# Design review: a minibinder against a Roadblock/LAMTOR2 domain

The binder covers an exposed strand of the target, the neighbouring N-terminal segment and the start of a nearby helix. The target is a Roadblock/LAMTOR2 domain-containing protein from a hydrothermal vent metagenome. All structures and effects here come from computer prediction, and real binding may differ.

Target sequence: MVDISLFDEIAKVNGYMGAVLSDYTGEVLVSDTGKIKKLDETSMHFNETFRTLHELTDSLGLGHMHTMDVKADNATVIMACSGMDARVHLHAFVIMSKNGSHALAKIALDNIITKSMKELSA

Starting binder, 65 residues: GVTLDVRKEDADAAQAILRRLGVRFERQPETEKSVRFDMDADDAAVRRVKRAAVEEGIAFVVNRN

The two are predicted to dock like this:
């Protein structure tokens, strides 16, 4: 279904440290943790947090949340989801160094989700 | 079935993980970019394989068929 080269483009973005693609249950489908050895456990916690924020924005009438940035001292985590209308609900995130190209990373992350929805929706 | 795909340069390390964890598998002929392992594994075994691959820095794809 999805290919190992799925992350090749995002891995070229300056500041890339690692990325994970998961399904709606939090099951990891694709992982490139690169320099971050504990990312598998952390990814579950990020997915849980993302789902909670989805529910909050929906309950407040703000609409469905589709992206979140978590800025820390040394890195930014950018998270995205496939949206409510997708037949396959996917969550993905990338970890970027603080001096990296965050806007390019977000575009690449959105492309990963779009390609993965296409491959998994068949 | 459950398949594990890894980059060609990581195939021997991935196979060592599967053997260490006692996961039965059939290694498929390599493709242009990757090597596939057809695993006979329950969900708990798959999670252990994923964790070990992350700890060793191996990028992977898991597909269910």
């Amino acid at each position: 279904m999805v290919d190992i080269s799925l992350f090749d483009e995002i891995a070229k973005v300056n500041g890339y440290m690692g990325a994970v693609l998961s399904d709606y249950t939090g099951e990891v489908l694709v992982s490139d943790t690169g320099k971050i050895k504990k990312l598998d456990e952390t990814s579950m916690h990020f997915n849980e947090t993302f789902r909670t924020l989805h529910e909050l924005t929906d309950s407040l009438g703000l609409g469905h949340m589709h992206t979140m940035d978590v800025k820390a001292d040394n890195a930014t985590v950018i998270m995205a989801c496939s949206g409510m209308d997708a037949r396959v609900h996917l969550h993905a995130f990338v970890i970027m160094s603080k001096n990296g190209s965050h806007a390019l990373a977000k575009i690449a992350l959105d492309n990963i989700i779009t390609k993965s929805m296409k491959e998994l929706s068949a | 079935g459950v398949t594990l795909d890894v980059r060609k340069e990581d195939a021997d390390a991935a196979q060592a993980i599967l053997r260490r964890l006692g996961v039965r598998f059939e290694r498929q002929p390599e493709t242009e970019k990757s090597v596939r392992f057809d695993m006979d594994a329950d969900d708990a075994a798959v999670r252990r394989v994923k964790r070990a691959a992350v700890e060793e820095g191996i990028a992977f794809v898991v597909n269910r068929n």

The binder's fourth strand pairs with target Leu29 and Ser31 through backbone hydrogen bonds, and its second helix lies alongside. Each variant is compared with the parent sequence, meaning the best design so far. Changes are always in the binder, and target residues are identified as such.

## 1. Position 60

Asparagine in place of Phe60 is predicted to impair binding. The phenylalanine rests against target Val28 and Ser31, while its backbone bonds to Ser31. The variant has no reliable docked position, probably because a small polar amide cannot replace the ring's broad nonpolar surface.

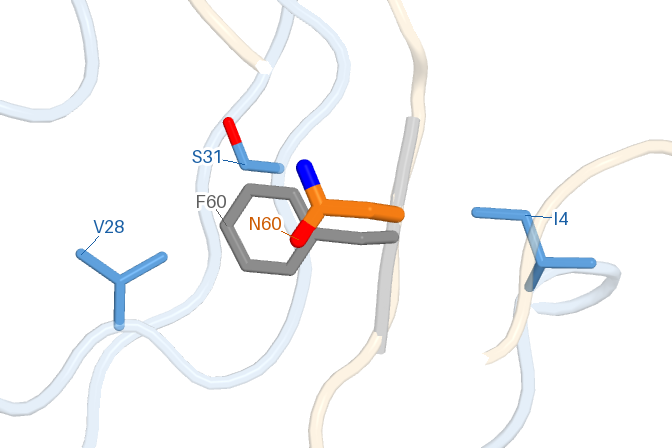
Asparagine (orange) in place of Phe60 (gray), with target Ile4, Val28 and Ser31 (blue). Throughout, dashed lines are the polar contacts of just the one model drawn; the description keeps to bonds found in a majority of the models.

## 2. Positions 6, 60 and 62

Phenylalanine in place of both Val6 and Val62, with isoleucine in place of Phe60, is predicted to impair binding. Val6 only grazes target Ile4, but positions 60 and 62 hold the strand pairing. The variant's placement is uncertain, and any of the three changes could be responsible.

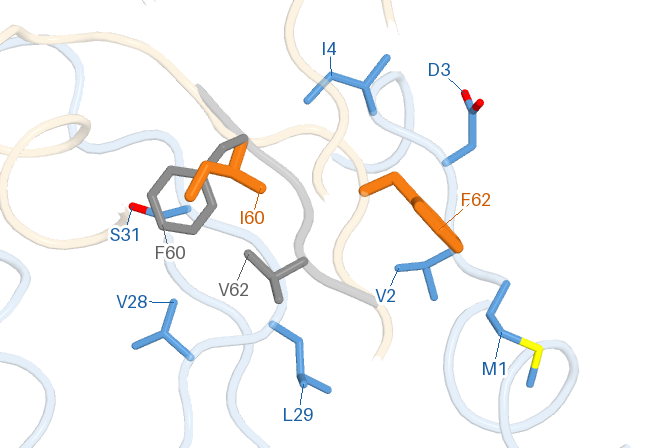
Isoleucine at 60 and phenylalanine at 62, laid onto the parent's pose near target Val28, Leu29 and Ser31.

## 3. Positions 51, 59 and 61

This variant has histidine in place of Arg51, glycine in place of Ala59 and asparagine in place of Val61, and is predicted to impair binding. No dependable complex emerges. In the parent, Arg51 brushes the target helix, Ala59 touches target Asp32, and Val61 sits among target Val2, Ile4 and Val30. An amide in that nonpolar cluster is one plausible cause.

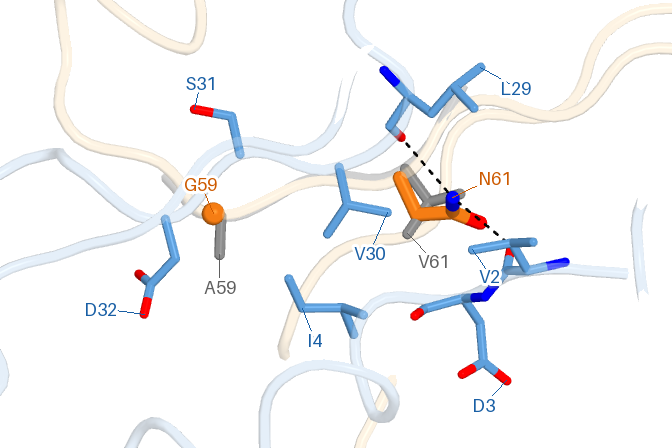
Asparagine at 61 and glycine at 59, with target Val2, Ile4, Val30 and Asp32.

## 4. Positions 54, 55 and 60

Serine in place of Val54, glutamine in place of Glu55 and tryptophan in place of Phe60 are together predicted to improve binding greatly. The larger ring keeps the old contacts and also reaches target Leu29. Valine at 54 lies against target Thr33, Lys37 and Asp40, whereas serine hydrogen-bonds to Asp40, a likely better match for this polar patch. Position 55 still only skims target Lys37. All three changes enter the parent sequence.

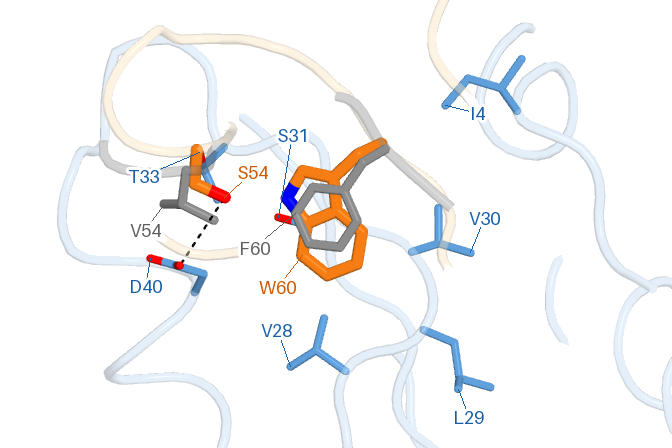
Tryptophan at 60 and serine at 54, with target Val28, Leu29, Ser31 and Asp40.

## 5. Positions 33, 36 and 62

With glutamate in place of both Lys33 and Arg36, and leucine in place of Val62, the variant is predicted to impair binding. Lys33's salt bridge to target Asp8 gives way to two neighbouring negative charges, which probably repel. Position 36 remains marginal, and Leu62 keeps the backbone bond to target Leu29.

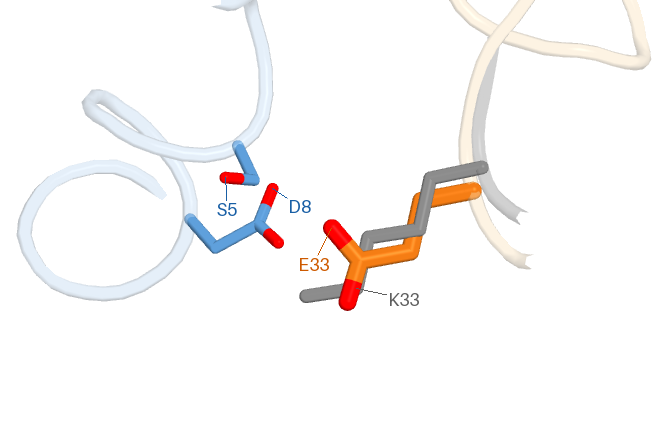
Glutamate in place of Lys33, with target Ser5 and Asp8.

## 6. Positions 59, 61 and 63

Asparagine in place of Ala59, leucine in place of Val61 and aspartate in place of Asn63 are predicted to impair binding severely. The parent's residues meet target Asp32, Val30 and the N-terminus, where Asn63 bonds to the Val2 backbone. The variant cannot be placed with confidence. Leucine may crowd the site, though it is not tested alone.

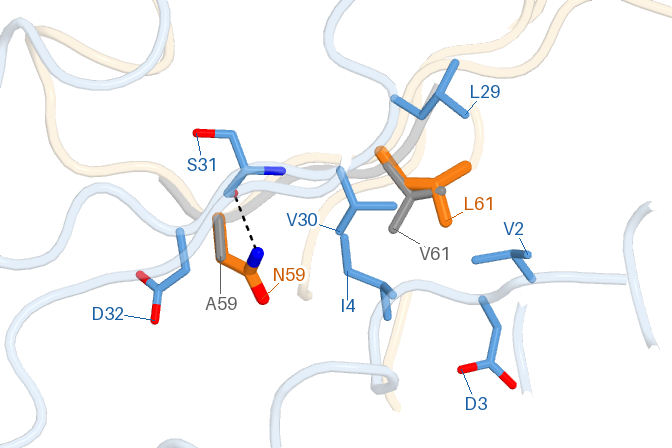
Leucine at 61 and asparagine at 59, with target Val2, Ile4, Val30 and Asp32.

## 7. Positions 30 and 60

Aspartate in place of Glu30, combined with phenylalanine in place of Trp60, is predicted to impair binding. Position 30 has no lasting target contact in either form, so the smaller ring, which no longer reaches target Leu29, is the likelier cause. Elsewhere, Lys50 gains contact with target Val28, and Lys33 loses its bridge to target Asp8.

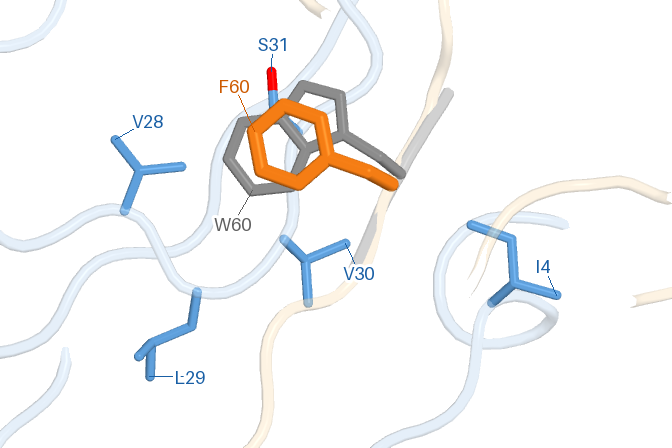
Phenylalanine in place of Trp60, with target Val28, Leu29 and Ser31.

## 8. Position 60

On its own, isoleucine in place of Trp60 is predicted to impair binding sharply. The tryptophan spans target Val28, Leu29 and Ser31, and with isoleucine the docking becomes unreliable. Hydrophobicity alone seems insufficient here, and a broad, flat ring probably matters.

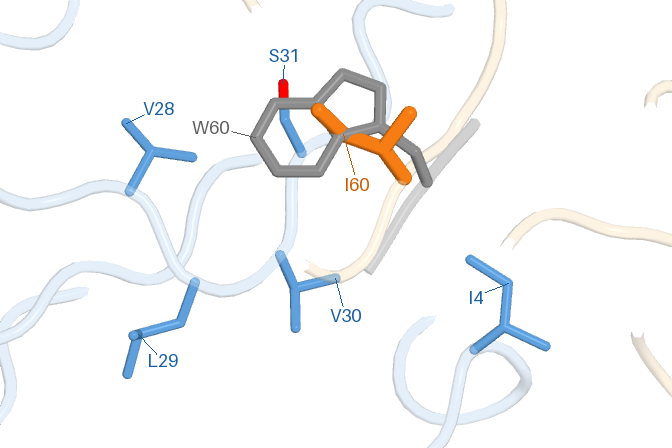
Isoleucine in place of Trp60, with target Val28, Leu29 and Ser31.

## 9. Positions 33, 50 and 55

Histidine in place of Lys33, tyrosine in place of Lys50 and alanine in place of Gln55 are predicted to impair binding greatly. The lysines form salt bridges with target Asp8 and Glu27 respectively, and Lys50 also bonds to the target Val28 backbone. Gln55 is peripheral. Losing two positive charges may explain why no convincing complex forms.

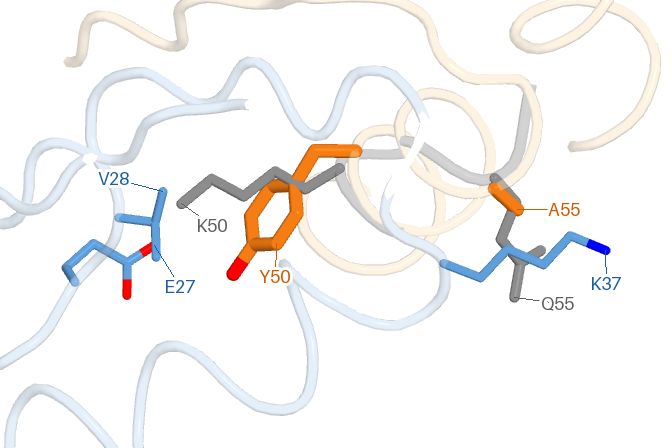
Tyrosine at 50 and alanine at 55, with target Glu27, Val28 and Lys37.

## 10. Positions 5 and 59

Asparagine in place of Asp5, with glycine in place of Ala59, is predicted to improve binding. Asp5 scarcely meets the target, whereas asparagine hydrogen-bonds to target Asp3 and the Ile4 backbone. Removing a negative charge beside Asp3 plausibly helps. Gly59 only brushes target Asp32, which now forms a salt bridge with the binder's Arg7. Ser34 gains a bond to target Asp3, and Lys33 shifts from target Asp8 to Ser5. Both changes are carried forward.

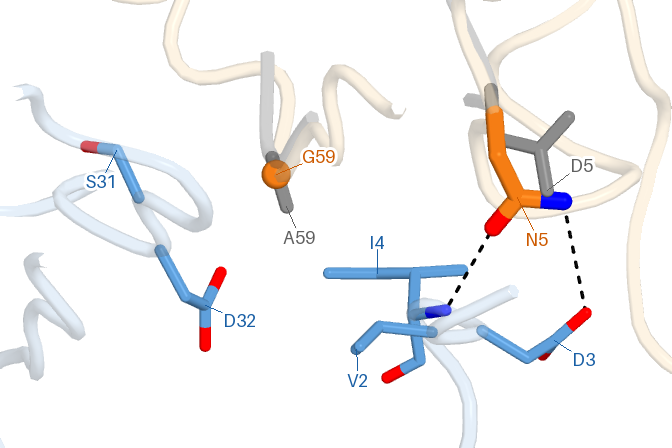
Asparagine at 5 and glycine at 59, with target Asp3, Ile4 and Asp32.

## 11. Position 63

Glutamate in place of Asn63 is predicted to impair binding. It keeps the contact with target Met1 and the bond to the Val2 backbone, and adds packing on Val2, while Arg36 gains contact with Met1. However, Asn5 loses its bond to target Asp3. Extra negative charge may be unwelcome near this acidic residue.

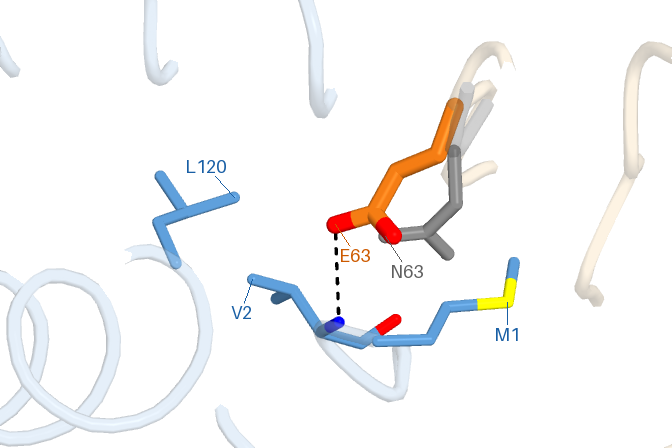
Glutamate in place of Asn63, with target Met1, Val2 and Leu120.

## 12. Positions 33, 34 and 50

This variant puts arginine in place of Lys33, glycine in place of Ser34 and glutamate in place of Lys50, and is predicted to impair binding severely. Glu50 faces the like charge of target Glu27, Gly34 and Asn5 make no bond to target Asp3, and Trp60 loses some packing. New salt bridges, from Arg33 to target Asp3 and Glu119 and from Arg47 to target Glu27, apparently fail to compensate.

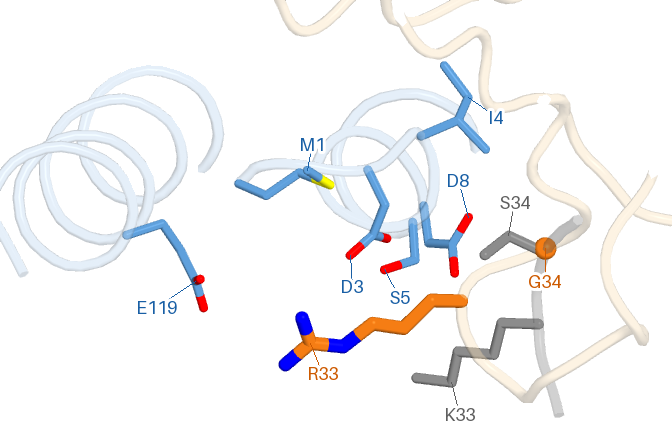
Arginine at 33 and glycine at 34, with target Asp3, Ser5 and Glu119.

## 13. Positions 7 and 65

Isoleucine in place of Arg7 and glutamine in place of Asn65 are predicted to impair binding greatly. Arg7 lies on target Ile4 and bridges to Asp32, while Asn65 hardly reaches target Met1. The variant's position is unresolved. A short, branched side chain may fit poorly at 7, but the two changes are not separated.

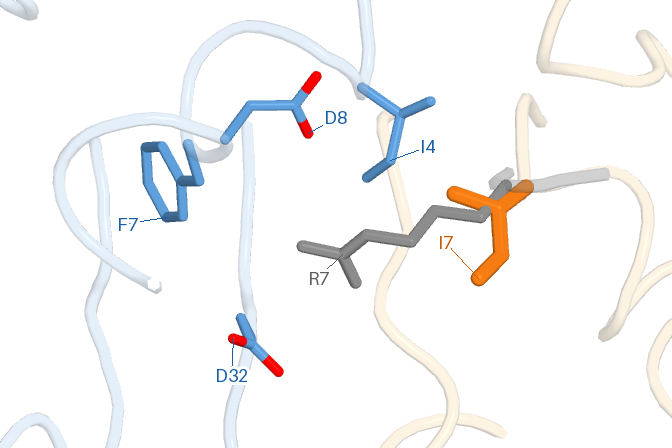
Isoleucine in place of Arg7, with target Ile4, Asp8 and Asp32.

## 14. Positions 51 and 55

Lysine in place of Arg51, with tyrosine in place of Gln55, is predicted to leave binding about the same. Neither old residue holds a steady contact in this parent. Lys51 merely grazes target Asp40 and Glu41, as Tyr55 does target Lys37, so the parent sequence stays.

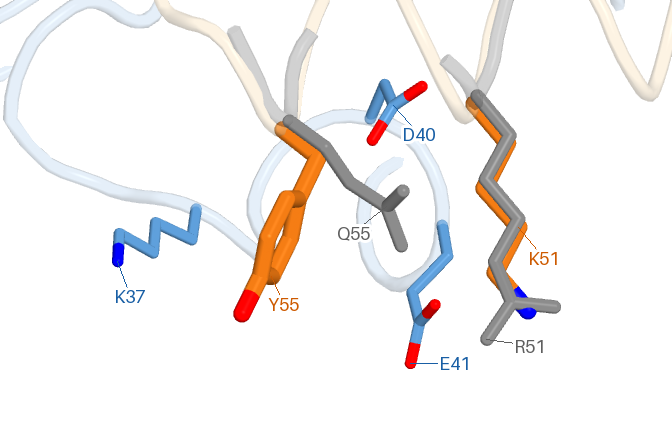
Lysine at 51 and tyrosine at 55, with target Lys37, Asp40 and Glu41.

## 15. Position 61

Alanine in place of Val61 is predicted to improve binding greatly. Valine contacts target Val2, Ile4 and Val30, while alanine contacts Asp3 and Val30. Asn5 loses its packing on target Asp3 and its bond to the Ile4 backbone, and Trp60 loses contact with target Val30. These contacts do not explain the gain. A smaller side chain may let the strands settle together, consistent with the poor showing of variants carrying asparagine or leucine here. Ala61 joins the parent sequence.

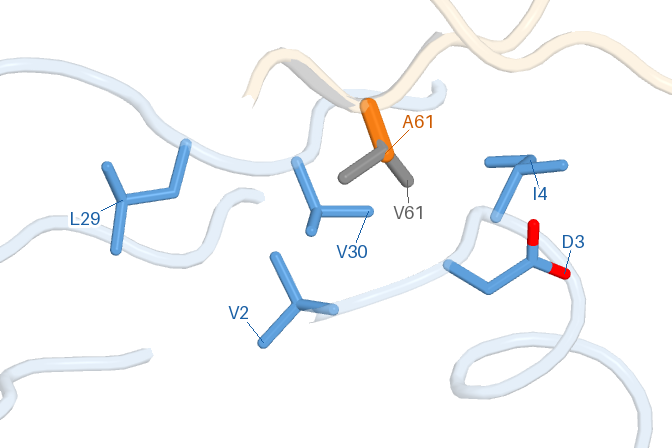
Alanine in place of Val61, with target Val2, Asp3, Ile4 and Val30.

## 16. Positions 51 and 63

Leucine in place of Arg51 and tyrosine in place of Asn63 are predicted to impair binding. In this parent, Arg51 forms a salt bridge with target Glu41, which leucine cannot make. Tyr63 still lies against target Met1 and Val2 but lacks the bond to the Val2 backbone. Either loss could matter, even though Asn5 recovers its earlier contacts.

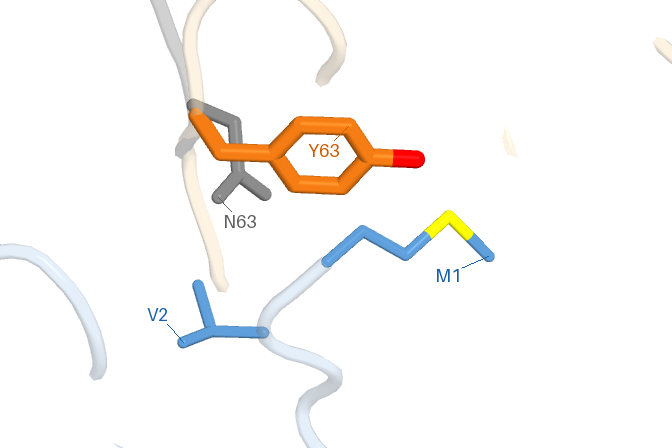
Tyrosine in place of Asn63, with target Met1 and Val2.

## 17. Position 7

Methionine in place of Arg7 is predicted to make little difference to binding. The salt bridge to target Asp32 disappears, but methionine lies along target Ile4 and Ser5, Lys33 bridges to target Asp8 again, and Asn5 regains contacts. Charge at 7 therefore looks dispensable, perhaps provided the side chain is long and flexible. The parent keeps Arg7.

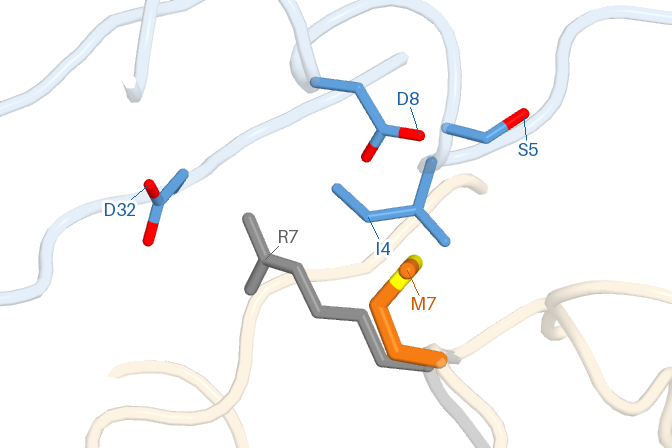
Methionine in place of Arg7, with target Ile4, Ser5, Asp8 and Asp32.

## 18. Positions 3 and 63

Phenylalanine in place of Thr3, together with tyrosine in place of Asn63, is predicted to impair binding. Thr3 touches target Met1, whereas phenylalanine finds no steady partner. Tyr63 reaches target Leu120 but again lacks the bond to the Val2 backbone. The added packing and Asn5's restored contacts seem not to offset these losses.

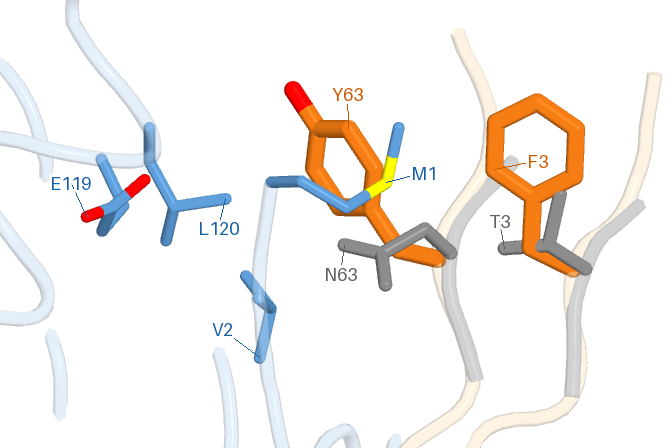
Tyrosine at 63 and phenylalanine at 3, with target Met1, Val2 and Leu120.

## The resulting design

The best design is variant 15: GVTLNVRKEDADAAQAILRRLGVRFERQPETEKSVRFDMDADDAAVRRVKRAASQEGIGWAVNRN

It differs from the start by Asn5, Ser54, Gln55, Gly59, Trp60 and Ala61. Its interface is modelled with confidence, and it is predicted to bind far better than the starting binder.

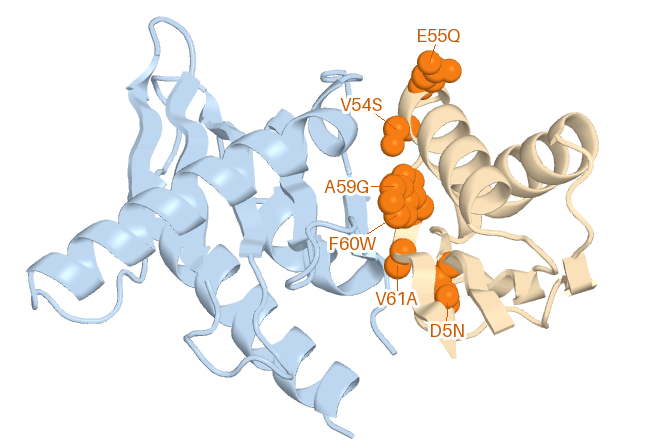
The final complex, with the target pale blue, the binder pale orange and the side chains that differ from the start as orange spheres.

## What this target wants

The predictions favor a binder strand paired with target Leu29 and Ser31 through positions 62 and 60. Position 60 needs a broad aromatic side chain, preferably tryptophan, over target Val28, Leu29 and Ser31. Position 61 does best with alanine facing target Val30, and position 63 with asparagine bonded to the target Val2 backbone.

Around that strand, the predictions favor polar and positive partners for an acidic surface. Lys50 and Arg64 meet target Glu27, Arg51 meets target Glu41, Ser54 bonds to target Asp40, and Asn5 and Ser34 bond to target Asp3. Evidence for these is less direct, since none is changed alone. Position 7 accepts arginine or methionine against target Ile4.

The predictions argue against asparagine or isoleucine at 60, side chains larger than alanine at 61, tyrosine at 63, and negative charge at 5, 33, 50 or 63.